The target was TusA, a sulfur carrier protein from Colwellia psychrerythraea. Its site was a mostly helical surface with an adjoining loop, mixing hydrophobic and charged side chains.

Target sequence: MTTTIFQQTNHTLDAIGLRCPEPVMMVRMNIRKIASGETLLIKCDDPSTARDIPSFCRFMEHELLAKQTDTLPFLYVIKKN

Starting minibinder, 67 residues: QSRREEIIENIVLLLLVQRADRIDSGAKIAAAPSEEERRRLERGTRKRMAEWREIMRELLRALRAAQ

Predicted starting complex, target first:
Amino acid sequence: MTTTIFQQTNHTLDAIGLRCPEPVMMVRMNIRKIASGETLLIKCDDPSTARDIPSFCRFMEHELLAKQTDTLPFLYVIKKN
Amino acid sequence: QSRREEIIENIVLLLLVQRADRIDSGAKIAAAPSEEERRRLERGTRKRMAEWREIMRELLRALRAAQ
């Protein structure tokens, strides 16, 4: 059985049901609480996150390791730098 | 982190979202295949901007109250 990057994260944020700008605000709050090098899985369903989460990662200089927006819920993995 | 600092961070994040949306929606409007699609995209942009303006007003009100 192959384990995906979405199954091997240090932390998880459930942002399903939240709408812009709330998902990225929750991501910031959660990233503040984790250690450099750790990963956060974000589960969400607002299409705006495809714009907002990459922008957040660029602005904060964190890494967006993976995304899956083909089916709901949308999944993102961020690594805190 | 103080309550005032949290509000300021949320203001900054809202501004980031607005900038990202301006870039994304501008590209989509420029590439719209029809006038109907262009008008649809412009209406969506105006609606989101109005919603964000209200959220910003709430954040600024909260910031003043936290002083």

All structures and binding outcomes here were predicted by computer, not measured.

Trial 1 gave the binder aspartate in place of Asn10, alanine in place of Val12, histidine in place of Leu16 and arginine in place of Glu36. In the first helix, Asn10 had touched the target's Met25, Val12 its Phe59, and Leu16 its Ser55 and Phe59; Glu36 had no stable partner. The variant ranked level with the start, which remained the reference, the best design so far. Asp10 formed salt bridges with TusA's Arg28 and Arg32, while His16 only grazed Ser55 and Phe59, so a gain may have offset a loss.

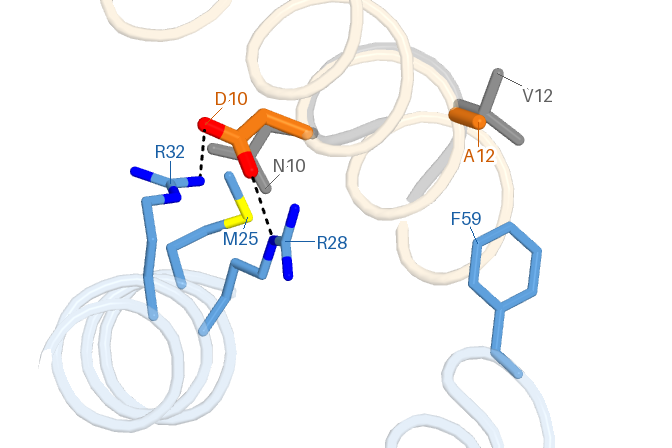
Aspartate in place of Asn10 and alanine in place of Val12, with target Met25, Arg28, Arg32 and Phe59; old side chains are gray (overlaid on the new pose), new ones orange and target residues blue. Here and below, any dashes link polar atoms that lie close in one sampled model; the description keeps to bonds found in a majority of the models.

Trial 2 paired alanine in place of Val12, which lay against the target's Phe59, with arginine in place of Glu58, a second-helix residue without lasting contact. It ranked far lower. No reliable pose emerged, so contacts could not explain the drop.

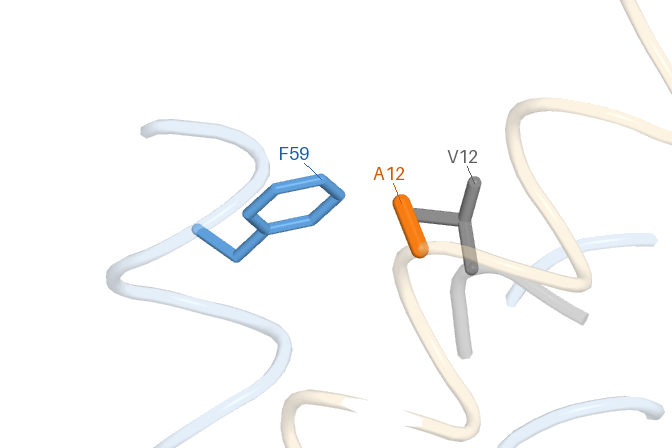
Alanine in place of Val12, with target Phe59.

Trial 3 combined aspartate in place of Asn10, histidine in place of Leu16, leucine in place of Arg22 and tyrosine in place of Trp52. Asn10 and Leu16 had their starting contacts, Arg22 had none, and Trp52 rested on the target's loop at Cys20. The prediction was essentially a tie. Asp10 again paired with the target's arginines, His16 hydrogen-bonded to its Ser55, and Tyr52 covered Cys20 and Pro21. Lost packing on TusA's Arg51 and Asp52 may have cancelled these gains.

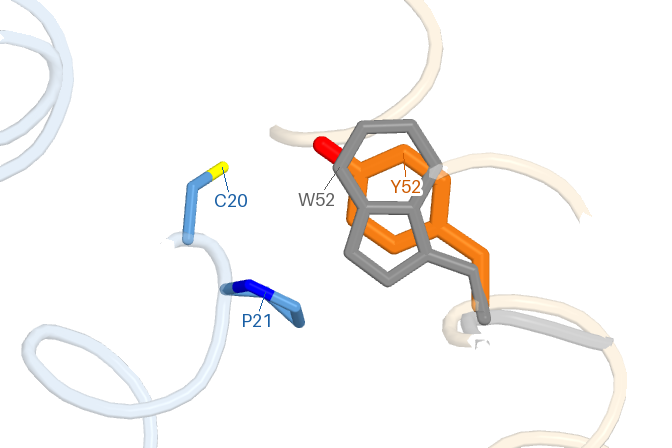
Tyrosine in place of Trp52, the old binder overlaid on the new pose, with target Cys20 and Pro21.

Trial 4 put tryptophan in place of Ala20, which touched the target's Arg51, and valine in place of Ile55, which touched its Pro21. This came out ahead in the prediction and became the reference. Trp20 spread across TusA's Arg51, Asp52, Ser55 and Phe56, whereas Val55 lost contact. The broad indole ring probably supplied the gain by covering surface that a methyl group could not reach.

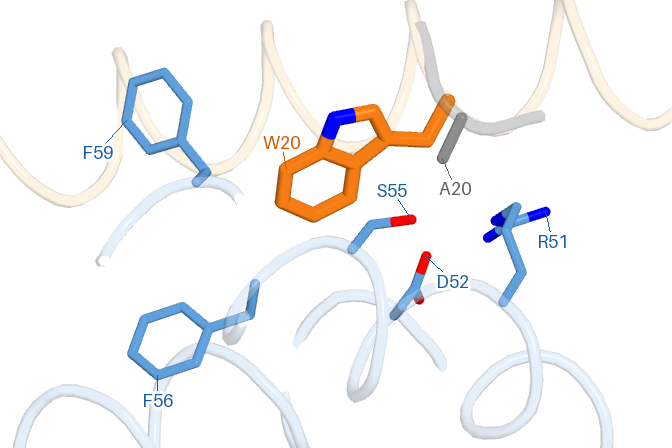
Tryptophan in place of Ala20, with target Arg51, Asp52, Ser55, Phe56 and Phe59.

Trial 5 used aspartate in place of Asn10 and alanine in place of each of Val12, Trp20 and Trp52. Asn10 had contacted the target's Met25 and Arg28, Trp20 the patch around Ser55, and Trp52 its Cys20; Val12 was now free. The ranking hardly moved. Ala20 reached only TusA's Arg51 and Ala52 met Pro21, but new salt bridges, from Asp10 to Arg28 and Arg32 and from the binder's Glu6 to Arg32, may have compensated.

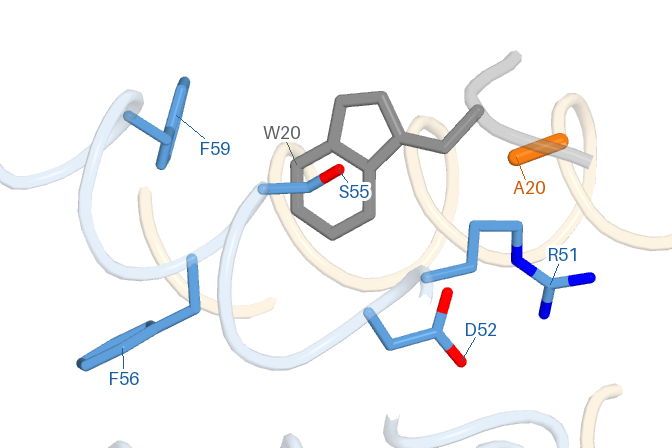
Alanine in place of Trp20, with target Arg51, Asp52, Ser55, Phe56 and Phe59.

Trial 6 made one replacement, alanine in place of Trp20, over that same patch. It ranked far lower. Ala20 kept only the target's Arg51, which supported crediting the tryptophan in trial 4 and suggested that the other replacements in trial 5 had masked its loss.

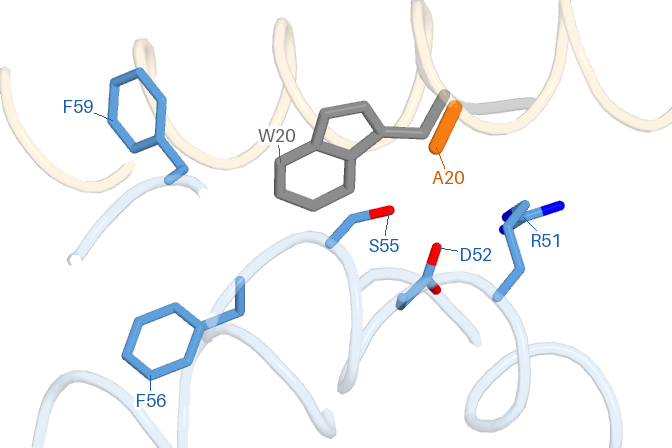
Alanine in place of Trp20, shown with target Arg51, Asp52, Ser55, Phe56 and Phe59.

Trial 7 brought aspartate in place of Asn10, histidine in place of Leu16, alanine in place of Trp20 and arginine in place of Lys47. Asn10 and Trp20 had the partners just described, Leu16 lay on the target's Phe59, and Lys47 was unengaged. The variant fell far behind. Asp10 made its salt bridges, but His16 and Ala20 merely brushed TusA's Ser55 and Arg51, probably leaving too little packing along that helix.

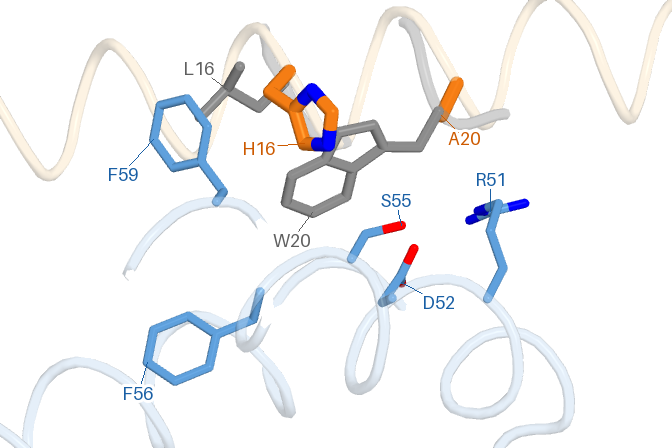
Alanine in place of Trp20 and histidine in place of Leu16, with target Arg51, Asp52, Ser55, Phe56 and Phe59.

Trial 8 set tyrosine in place of Glu9, which formed salt bridges with the target's Arg28 and Arg32. It ranked far lower, and the binder could not be placed with confidence. A bulky neutral ring presumably could not stand in for a carboxylate between positive charges.

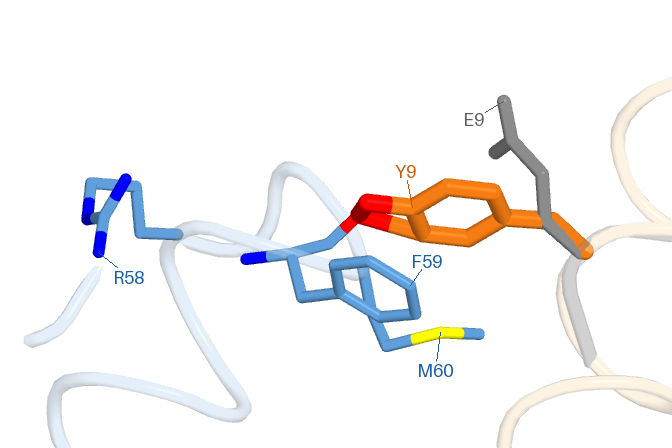
Tyrosine in place of Glu9, the old binder overlaid on the new pose, with target Arg58, Phe59 and Met60.

Trial 9 had glycine in place of Gln1, tyrosine in place of Asn10, asparagine in place of Trp20 and glutamine in place of Asp21. Gln1 had skimmed the target's Arg32, Asn10 had met Met25 and Arg28, Trp20 had covered its patch, and Asp21 had paired with Arg51. This came out far behind, without a dependable pose. Losing both ring and charge beside Arg51 was a plausible cause, though no replacement was isolated.

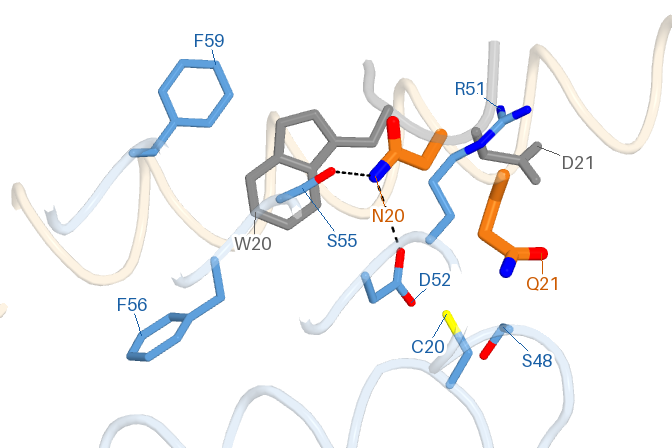
Asparagine in place of Trp20 and glutamine in place of Asp21, with target residues including Arg51, Asp52, Ser55 and Phe56.

Trial 10 tested only asparagine in place of Trp20, the residue spanning the target's Arg51, Asp52, Ser55 and Phe56. The ranking dropped sharply. Asn20 touched Arg51 and hydrogen-bonded to Ser55, apparently a poor substitute for broad packing.

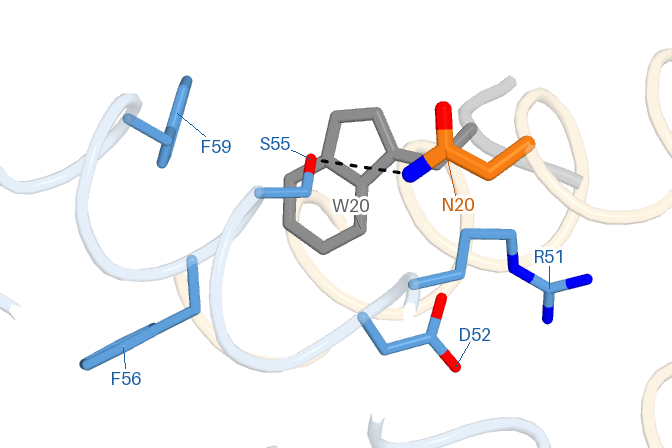
Asparagine in place of Trp20, with target Arg51, Asp52, Ser55, Phe56 and Phe59.

Trial 11 introduced tyrosine in place of Val55, which had no persistent contact from the second helix. It ranked higher and was carried forward as the reference. Tyr55 lay against TusA's Pro21, Glu22 and Met25 and hydrogen-bonded to Glu22. Its length probably closed a gap that valine had left open.

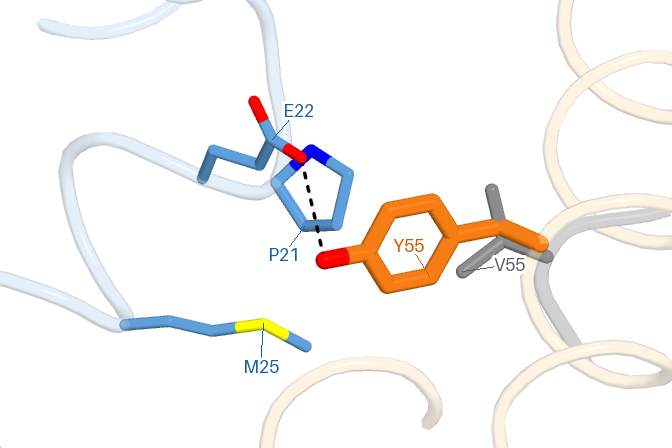
Tyrosine in place of Val55, with target Pro21, Glu22 and Met25.

Trial 12 combined alanine in place of Leu16, methionine in place of Val17, tyrosine in place of Trp52 and phenylalanine in place of Tyr55. The old residues had touched the target's Phe59, Asp52, Cys20 and the surface around Glu22, respectively. The design came out behind. Met17 and Tyr52 added contacts around TusA's Pro21, but Phe55 lacked the hydrogen bond to Glu22, and Trp20 slipped off Asp52. Either loss might have mattered.

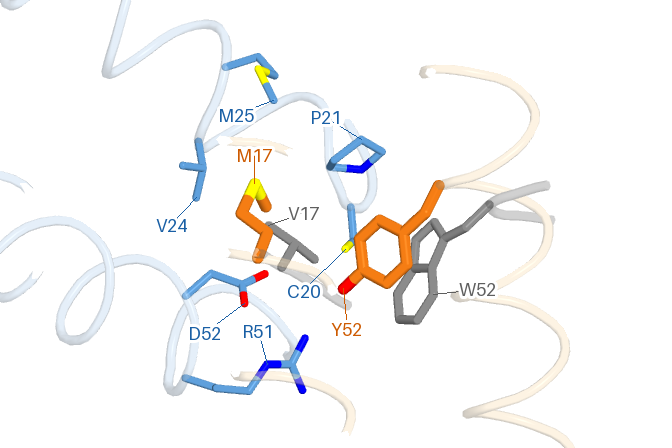
Methionine in place of Val17 and tyrosine in place of Trp52, with target Cys20, Pro21, Val24, Met25, Arg51 and Asp52.

Trial 13 used aspartate in place of Asn10, alanine in place of Val12, histidine in place of Leu16 and arginine in place of Glu58. Asn10 had rested on the target's Met25 and Leu16 on its Phe59; the others had no regular partner. It ranked higher and became the reference. Asp10 and His16 kept those contacts, Asp10 added a salt bridge to TusA's Arg32, and the binder's Arg58 formed one with Glu22. Better charge matching probably helped, but context mattered, since Ala12 and Arg58 had fared badly together in trial 2.

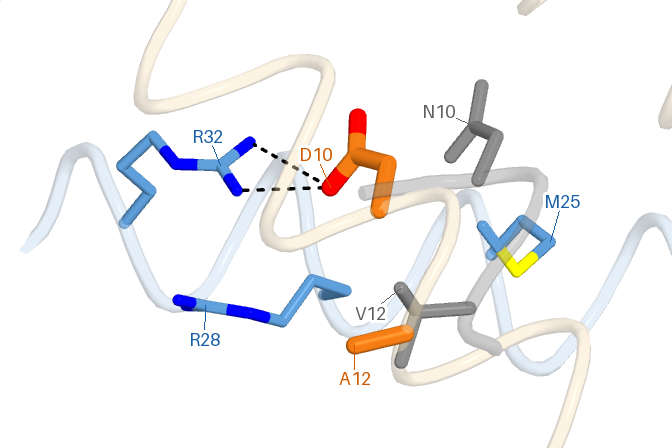
Aspartate in place of Asn10 and alanine in place of Val12, with target Met25, Arg28 and Arg32.

Trial 14 put aspartate in place of Glu9, tryptophan in place of Leu13, glutamate in place of Trp20 and tryptophan in place of Arg48. On the target, Glu9 had paired with Arg28 and Arg32; Leu13 had nestled among Met25, Arg28, Phe56 and Phe59; Trp20 had covered Arg51, Ser55, Phe56 and Phe59; and Arg48 had touched Cys20, near the like-charged Arg51. The variant ranked far lower and gave no trustworthy pose. Crowding at position 13, a shorter reach at 9 or the missing ring at 20 could each have contributed.

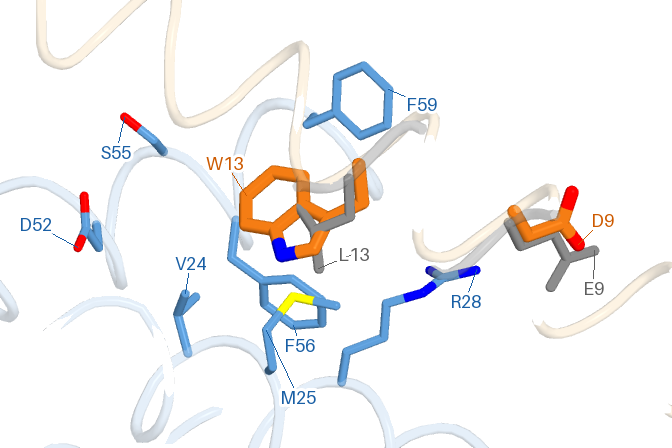
Tryptophan in place of Leu13 and aspartate in place of Glu9, with target residues including Met25, Arg28, Phe56 and Phe59.

Trial 15 tried methionine in place of His16, which sat against the target's Phe59. It came out far behind in the prediction. Met16 still touched Phe59, but the binder's Trp20 lost Phe56 and Phe59, and its Asp24 stopped packing against Arg51. In this background, histidine may have helped seat the neighbouring tryptophan.

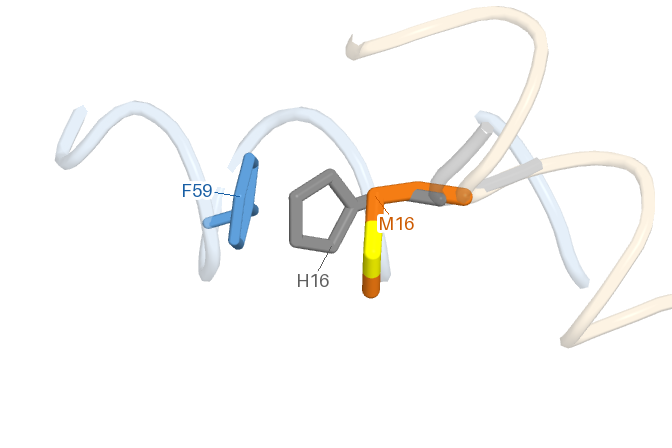
Methionine in place of His16, with target Phe59.

The best design was that of trial 13, which ranked far higher than the start and carried Asp10, Ala12, His16, Trp20, Tyr55 and Arg58.

Its sequence: QSRREEIIEDIALLLHVQRWDRIDSGAKIAAAPSEEERRRLERGTRKRMAEWREYMRRLLRALRAAQ

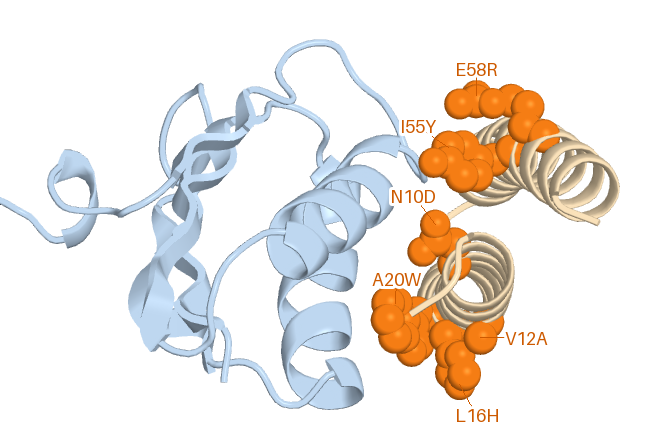
The whole final complex, with the target pale blue, the binder pale orange and side chains that differ from the start as orange spheres.

Against TusA, the predictions favored a first helix with tryptophan at 20 over the target's Arg51, Ser55 and Phe56, histidine at 16 on Phe59 in the final context, and the retained leucines at 13 and 14 around Met25. Acidic residues flanked this core, with binder positions 9 and 10 facing the target's Arg28 and Arg32, and 21 and 24 facing Arg51. On the second helix, they favored tyrosine at 55, accompanied by arginine at 58, both engaging TusA's Glu22. They argued against tyrosine at 9, methionine at 16 and, unless compensated elsewhere, a small side chain at 20.